# A minibinder on the helix and proline-rich loop of an ASCH domain protein

The binder covers a largely nonpolar surface of an ASCH domain-containing protein from leotiomyceta: a helix near the N-terminus, the loop leading into it and the proline-rich loop that follows, with polar and acidic residues around the rim.

Target sequence: MSEIDPASPHIVAFMAKASAELNIPLPPPMDVTAFGDNPALKDDLLDLLLQGKKTSTTTWPIPETLHWGVDDLSVILNGKDEPKAIIKTTSFERCKFRDVREEFALAEGEGNYQEWRDGHKRYFERSEDSKRFSEDVEVLCEWFEVVYPQITRE

Starting minibinder, 86 residues: DDDDDDDDDDELEELKQEIARLFKKWKRSMQFLPAYAKYTFKKSGGGSLSDRDIYQIEYVAEPIPEVFEELLKYVVKYSDFKDDAD

Co-folded model of the target and the binder:
């Protein structure tokens, strides 16, 4: 997938806009990414984020070196690769896919536990990665909160 | 970045991973600062920056020395560990 430079003009402008609207300074983002692998899915998962329904994400395969860590900001893109949100990572956990807790899975906002499992198996199995997915692969479970825009529901 | 990673034990490999992570974080902070400053100058219309603009630029710059200091600590740990292992 294409990688968006955090220092590109569009990302810089977005961070400056967010900082001004929040009336607080923001550190540089350590990652720029989208949830999902196609424009429609990226829009759908971003909508869950903006509704406050998505506060976690699962990554496989786990990168050898992570660009971001706990308390770092990431910019989240829509299906057109436009920056739309900023999240702050609150925790990471590594575990086997079979061992992902229901509480975490429900926090992705994609339905009940079985729907989450079935959906993620399909998603990971169609990955461009040459590694084979199975119930025994290690996944990265990430919790986060939305920094921008402010979520007013609740 | 070190090409000598195939003979290292588990602890040395962990040090290499931390060095790589911190270097990437430092590099991203270093790339962002001048882009942010350029944006701020353009938005000001080429005029003087306000105290608020200066504070925001300084805040964006703040991680650079902090991450670099941590990176150097790990480089020293790696060098000391490798020397002791020889």
């Amino acid at each position: 997938m294409s990688e968006i430079d955090p220092a590109s003009p569009h990302i810089v402008a977005f961070m400056a806009k967010a900082s001004a609207e929040l009336n607080i300074p923001l550190p540089p983002p350590m990652d720029v990414t989208a949830f999902g692998d196609n424009p429609a899915l990226k829009d759908d998962l971003l909508d869950l984020l903006l509704q406050g329904k998505k506060t976690s994400t699962t990554t496989w395969p786990i990168p050898e070196t992570l660009h971001w860590g706990v308390d770092d900001l990431s910019v989240i893109l829509n299906g057109k690769d436009e920056p739309k949100a900023i999240i702050k990572t609150t925790s990471f956990e590594r575990c086997k896919f079979r061992d992902v807790r229901e509480e975490f899975a429900l926090a992705e906002g994609e339905g009940n536990y079985q729907e989450w499992r079935d959906g993620h198996k399909r998603y990971f199995e169609r990955s461009e990665d040459s590694k084979r997915f199975s119930e025994d692969v290690e996944v990265l479970c990430e919790w986060f909160e939305v920094v921008y825009p402010q979520i007013t529901r609740e | 970045d070190d090409d000598d990673d195939d003979d290292d034990d588990d602890e040395l490999e962990e040090l290499k991973q931390e060095i790589a992570r911190l270097f990437k974080k430092w590099k991203r902070s270093m790339q962002f600062l001048p882009a942010y400053a350029k944006y701020t100058f353009k938005k000001s219309g080429g005029g003087s920056l306000s105290d608020r603009d200066i504070y925001q630029i300084e805040y964006v710059a703040e991680p650079i020395p902090e991450v670099f200091e941590e990176l150097l600590k790990y480089v020293v740990k790696y060098s000391d560990f490798k020397d002791d292992a020889d």

Every structure and binding effect described here is computed rather than measured.

At the start, binder helix 1 runs from target Thr65 and His67, across Met30, to Val12 and Ala16 on the target helix. Binder helix 2 lies against target Pro25, Leu26 and Pro27. Each mutant is made from the running best and compared with it, and its edits are carried forward only if it takes that place.

## The polar rim and the proline-rich loop

For Lys25Trp + Gln31Asn, the predicted outcome against the starting design is a large loss. Binder Lys25 lies on target Met30 and forms a salt bridge with Asp72, while binder Gln31 only grazes target Asp5 and Ala7. The mutant cannot be placed reliably. Trading a charge pair for a bulky indole is the likelier cause, though the edits are not tested apart.

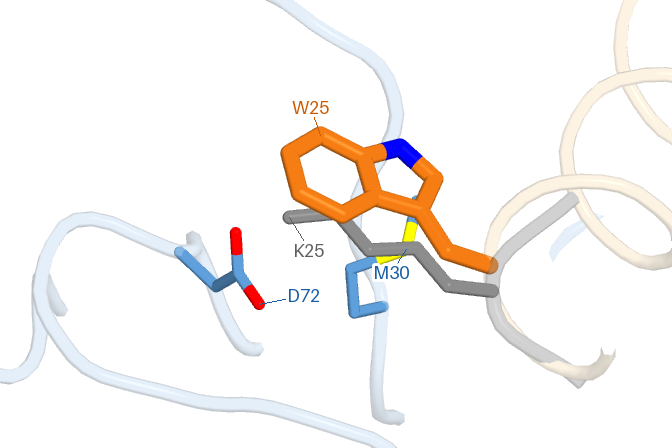
Lys25Trp, laid onto the earlier pose, with the old side chain gray, the new one orange, and target Met30 and Asp72 blue. Dashes in these pictures mark polar contacts in a single prediction; the text goes by what most predictions agree on, which may be fewer bonds.

The Arg28Asn + Tyr55Glu mutant is predicted to bind about as tightly as the running best. Binder Arg28 pairs with target Glu3 and Asp31, rests against Pro6, Met30 and His67, and hydrogen-bonds to the Met30 backbone. Asparagine replaces all this with a hydrogen bond to the target Pro29 backbone. Binder Glu55 still meets target Pro25, and binder Arg52 gains contacts with target Asn23 and Ile24, which may compensate.

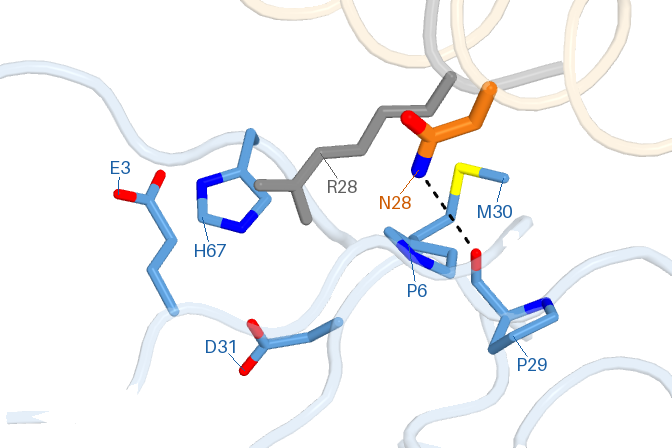
Arg28Asn among target Glu3, Pro6, Pro29, Met30, Asp31 and His67.

Ser29Gly + Tyr59His is expected to weaken binding. Binder Ser29 only brushes target Met30, a touch that glycine loses, and histidine keeps the tyrosine's contacts with target Pro25, Leu26 and Pro27. The contacts explain little here. Glycine may loosen helix 1, or the smaller, more polar ring may cover the loop less well.

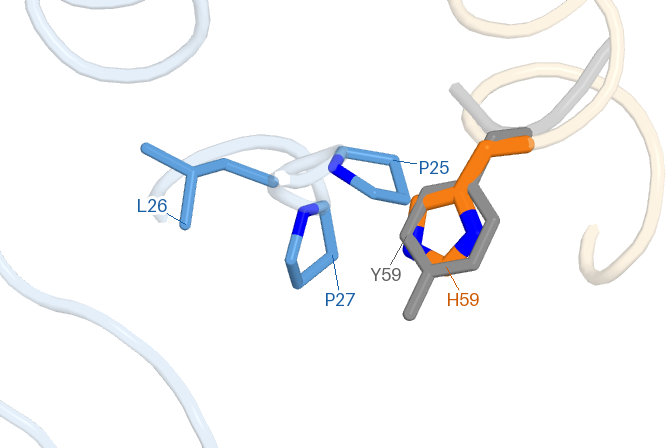
Tyr59His beside target Pro25, Leu26 and Pro27.

Against the running best, Gln17Ser + Arg52Thr comes out as a predicted loss. Binder Gln17 just reaches target Glu64 and Thr65, and binder Arg52 just reaches target Ala20 and Asn23; neither shorter replacement holds a contact. Binder Arg28 also leaves target His67 and gains a bond to the Pro29 backbone. Reach at these edges may matter more than such light contacts suggest.

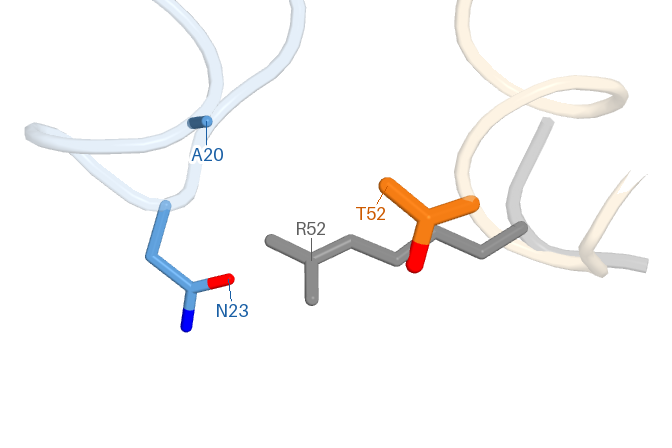
Arg52Thr near target Ala20 and Asn23.

The Ser29Thr + Ala35Gly mutant is modelled as binding far less tightly, and it has no dependable position on the target. Binder Ala35 sets its methyl group against target Ala7, whereas binder Ser29 is marginal to the interface. Glycine removes that methyl, and both glycine and beta-branched threonine are poor helix formers, so helix 1 itself may suffer.

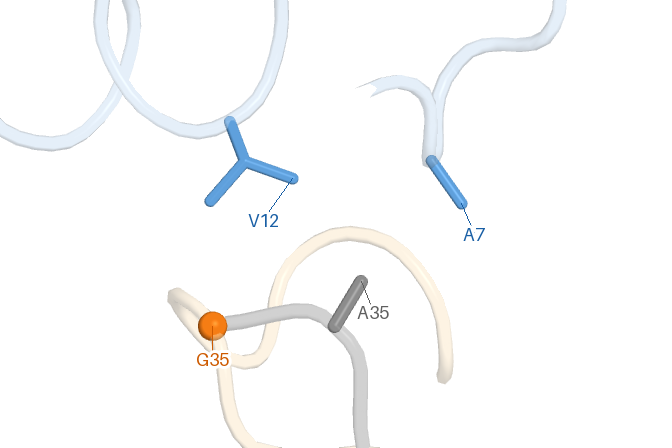
Ala35Gly, laid onto the earlier pose, with target Ala7 and Val12.

Lys24Glu + Tyr55Arg is expected to leave binding much as it is. Binder Lys24 lies against target Thr65 and His67, and glutamate keeps only His67. Binder Arg55 gives up the tyrosine's contact with target Pro25, and binder Arg28 comes off target Pro6. These contacts appear to be cheap to lose.

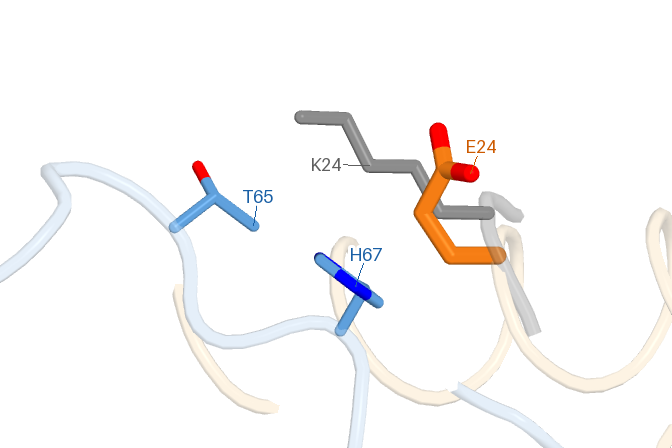
Lys24Glu beside target Thr65 and His67.

## The nonpolar centre and its flanking loops

The computed outcome for Phe32Asp + Tyr55Leu is a large loss, with no trustworthy bound arrangement. Binder Phe32 sits among target Val12, Met15, Pro28 and Pro29, where a carboxylate would shed water without finding a partner. Since binder position 55, over target Pro25, has already tolerated either charge, the aspartate is the stronger suspect.

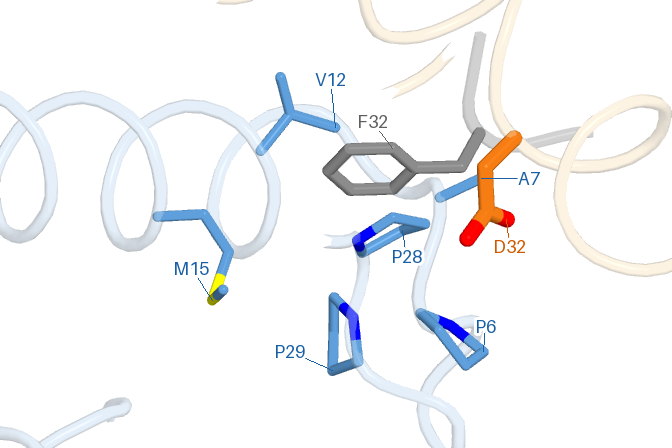
Phe32Asp among target Pro6, Ala7, Val12, Met15, Pro28 and Pro29.

With Ala20Lys + Tyr59Phe, the complex is predicted to be far weaker than the running best, and its geometry is uncertain. Binder Ala20 scarcely meets target Thr65, while binder Tyr59 covers target Pro25 through Pro27. Phenylalanine keeps the ring and drops only the hydroxyl; lysine adds length and charge. The contacts do not tell us which is responsible.

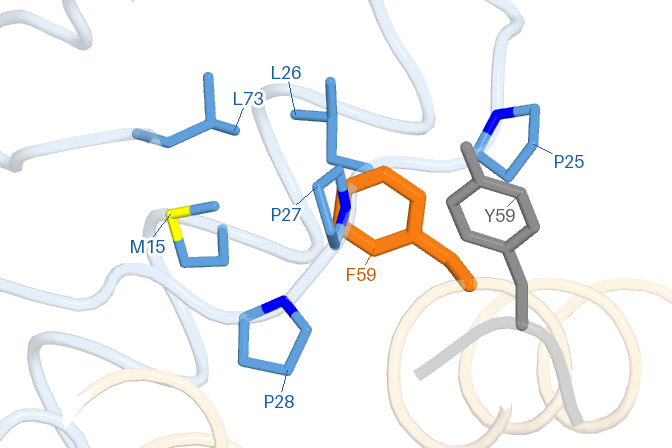
Tyr59Phe, laid onto the earlier pose, with target Met15, Pro25 through Pro28, and Leu73.

Arg28Asn + Ala35Asn is expected to improve binding, and this mutant becomes the running best. Binder Asn28 again exchanges the arginine's salt bridges and packing for a hydrogen bond to the target Pro29 backbone. At binder position 35, packing against target Ala7 becomes a hydrogen bond to its backbone. Binder Phe32 also gains target Ala7, while binder Tyr39 loses target Val12. Short amides plausibly suit the exposed main chain of these loops. Arg28Asn was neutral alongside Tyr55Glu, which hints at Asn35 or the combination without isolating either.

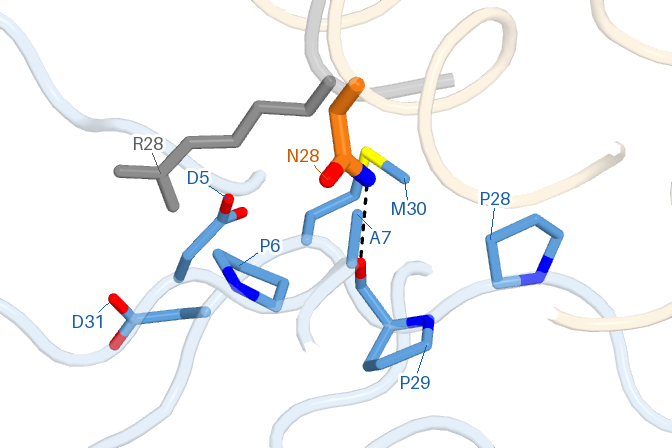
Arg28Asn with target Asp5 through Ala7 and Pro28 through Asp31.

Relative to this new running best, Phe32Leu + Tyr59Glu is a large predicted loss, and the binder finds no reliable placement. Both edits remove a ring from nonpolar surface. Leucine may underfill the space among target Ala7, Val12, Met15, Pro28 and Pro29, and glutamate brings charge to target Pro25, Leu26 and Pro27. Either could account for the result.

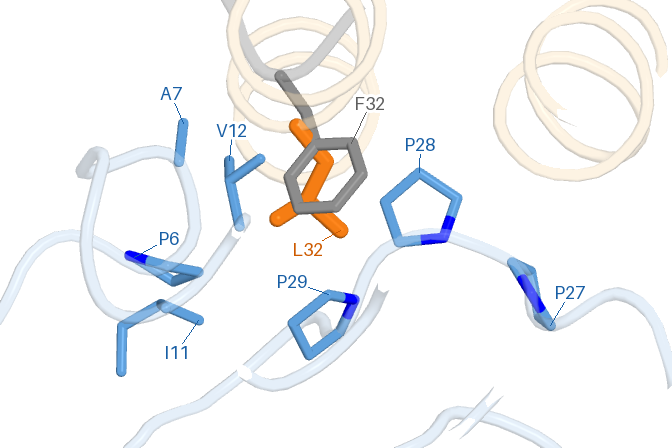
Phe32Leu, laid onto the earlier pose, with target Pro6, Ala7, Ile11, Val12 and Pro27 through Pro29.

## Around target Met30 and His67

The Ala20Glu + Lys24Phe mutant is predicted to bind more tightly, and both edits are carried forward. In the preceding design, binder Ala20 holds no lasting contact and binder Lys24 meets only target His67. Now the glutamate hydrogen-bonds to target Thr65, and the phenylalanine spans target Met30 and His67. An aromatic ring suits methionine and histidine neighbours, and a carboxylate is a good hydrogen-bond acceptor, so both may contribute.

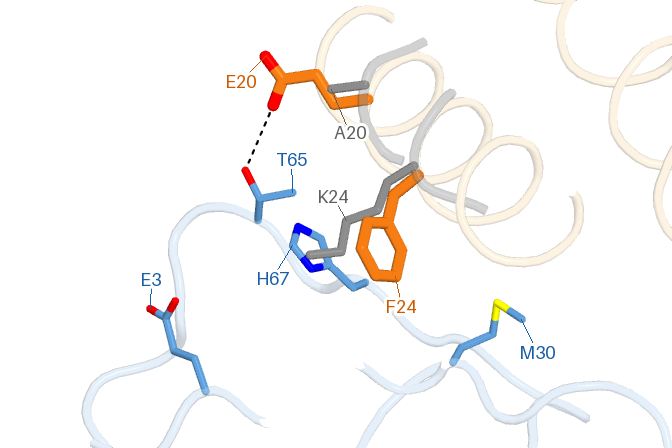
Lys24Phe and Ala20Glu with target Glu3, Met30, Thr65 and His67.

Arg21Ile + Asn28Asp is expected to weaken binding greatly, leaving no well-defined complex. In the running best, binder Arg21 leans on target His67 and pairs with Asp72, and binder Asn28 bonds to the target Pro29 backbone while touching Met30. Isoleucine cannot form the salt bridge. Aspartate cannot donate to the proline's carbonyl, and it brings negative charge near target Asp31. Both changes could be costly.

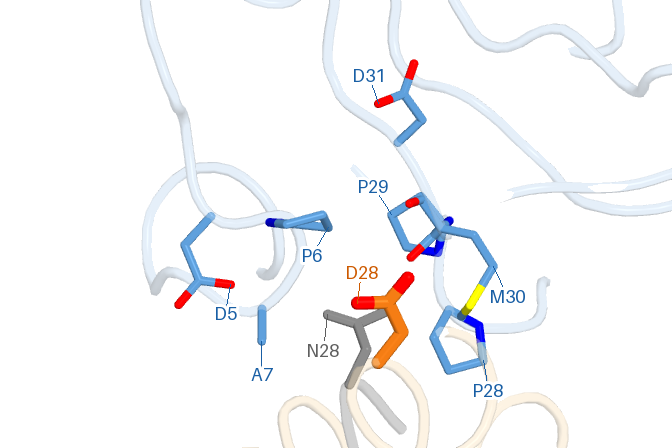
Asn28Asp, laid onto the earlier pose, with target Asp5 through Ala7 and Pro28 through Asp31.

For Gln17Lys + Asn28Met, the modelled result is a large loss, again without a credible placement. Binder Gln17 only skims target Glu64 and Thr65, so suspicion falls mainly on methionine, whose side chain cannot bond to the target Pro29 backbone. Arginine and asparagine, both tolerated at this binder position, can donate hydrogen bonds; aspartate and methionine cannot.

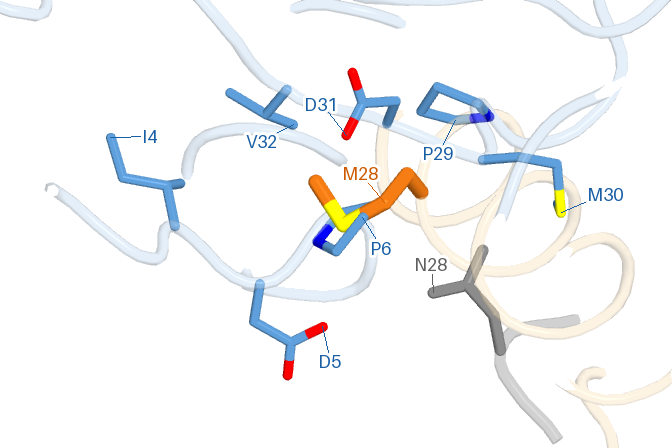
Asn28Met, laid onto the earlier pose, with target Ile4 through Pro6 and Pro29 through Val32.

## Along the target helix and the loops at either end

The Arg52Phe + Val60Ile mutant is computed to bind more tightly and becomes the running best. Binder Arg52, by now hydrogen-bonded to target Asn23, gives way to a ring lying across target Ser19, Asn23 and Ile24. Binder Ile60 meets target Pro28 as the valine did. Elsewhere, binder Gln56 gains a hydrogen bond to the target Leu26 backbone, and binder Arg21 leaves target His67. Broader packing at the end of the target helix may seat helix 2 better, though the isoleucine could share the credit.

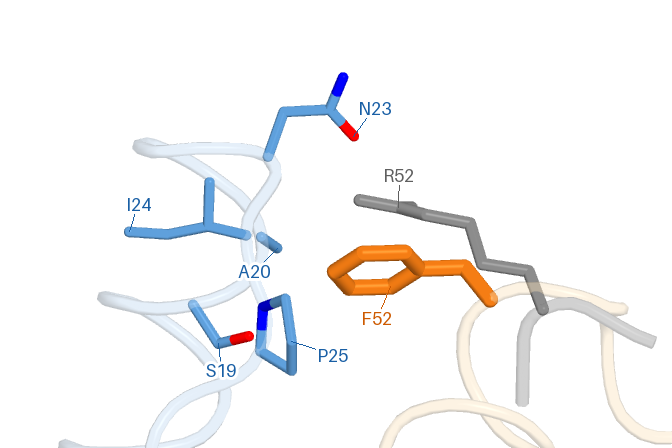
Arg52Phe with target Ser19, Ala20, Asn23, Ile24 and Pro25.

Phe32Ile + Tyr55Phe is expected to weaken binding sharply. Binder Ile32 keeps target Ala7 and Pro28 and picks up Pro6, but loses Val12, Met15 and Pro29. Binder Tyr39 also comes off target Val12, which it touches again in the running best. Since binder Phe55 still rests on target Pro25, the likely lesson is that a branched aliphatic side chain cannot fill the central site as the ring does.

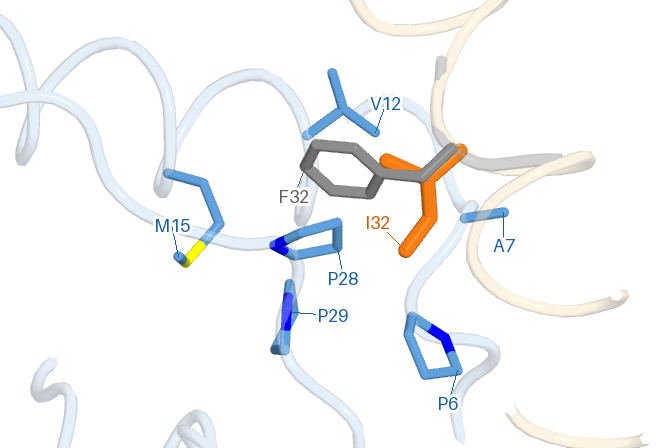
Phe32Ile among target Pro6, Ala7, Val12, Met15, Pro28 and Pro29.

Compared with the running best, Tyr55Ala + Pro63Val is a predicted wash. Alanine loses the tyrosine's contact with target Pro25, while valine grazes target Pro27 and Pro28, where the binder's proline had no stable contact. Binder Arg21 regains target His67, and binder Phe52 adds target Ala20. The ring at binder position 55 again looks dispensable.

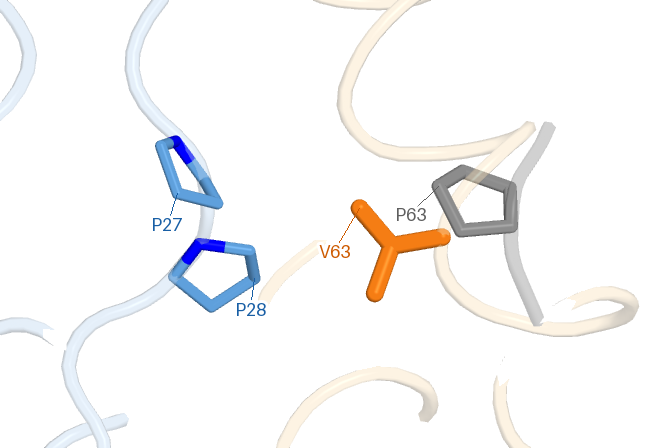
Pro63Val near target Pro27 and Pro28.

The Tyr59Val + Asp80Arg mutant is modelled as binding about as tightly as the running best. Valine keeps target Pro25 but loses Leu26 and Pro27, and binder position 80 holds no contact in either form. Binder Phe52 now reaches target Pro25 and binder Gln56 lies against target Leu26, so these neighbours may cover for the missing ring.

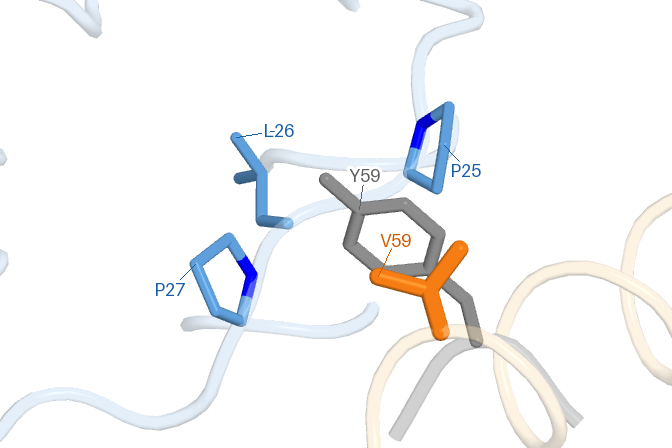
Tyr59Val beside target Pro25, Leu26 and Pro27.

Met30Ile + Gln31Lys is expected to leave binding essentially unchanged, and is not carried forward. Binder position 30 does not engage the target with either side chain. Where binder Gln31 only brushes target Asp5 and Ala7, lysine forms a salt bridge with the first and rests on the second. At the rim, such a charge pair may barely repay the cost of displacing water.

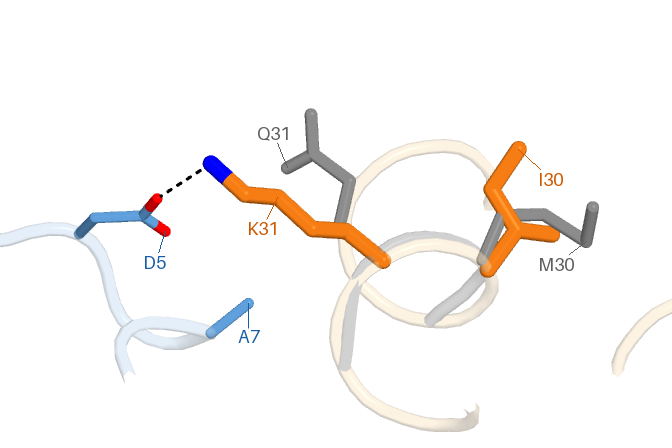
Gln31Lys and Met30Ile with target Asp5 and Ala7.

## The interface as a whole

The best design overall carries Ala20Glu + Lys24Phe + Arg28Asn + Ala35Asn + Arg52Phe + Val60Ile. It is predicted to bind far better than the start, with a confidently modelled interface.

Final sequence: DDDDDDDDDDELEELKQEIERLFFKWKNSMQFLPNYAKYTFKKSGGGSLSDFDIYQIEYIAEPIPEVFEELLKYVVKYSDFKDDAD

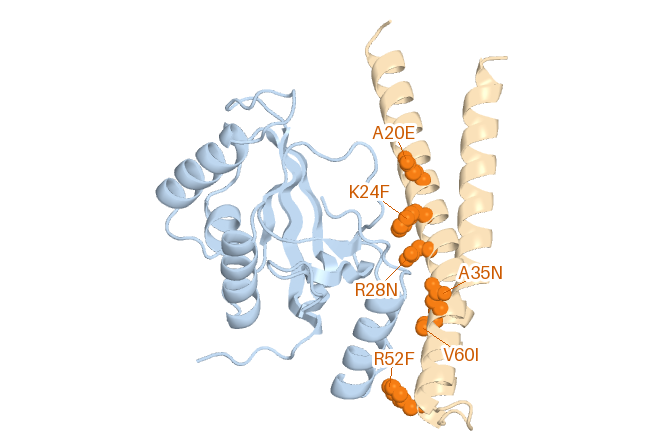
The final complex, with the target pale blue, the binder pale orange and the side chains that differ from the start as orange spheres.

The predictions favor an aromatic core: binder Phe32 between the target helix and its flanking loops, with binder Tyr36 and Tyr39, never edited here, over target Val12 and Ala16. They favor further rings on either side, binder Phe24 on target Pro6, Met30 and His67, and binder Phe52 on target Ser19, Asn23 and Ile24. A nonpolar side chain at binder position 60 covers target Pro28.

Around that core, they favor well-placed hydrogen bonds. The amides of binder Asn28, Asn35 and Gln56 meet the target backbone at Pro29, Ala7 and Leu26 respectively, and binder Glu20 meets target Thr65. Because the edits come in pairs, each residue's share remains an inference.

The predictions argue against smaller or charged replacements for binder Phe32, side chains that cannot donate a hydrogen bond at position 28, glycine within helix 1, and probably tryptophan in place of Lys25. Binder position 55 appears permissive. Position 59 is less clear: valine is tolerated in a design carrying Phe52, but the other mutants there lose predicted binding, so tyrosine remains the cautious choice.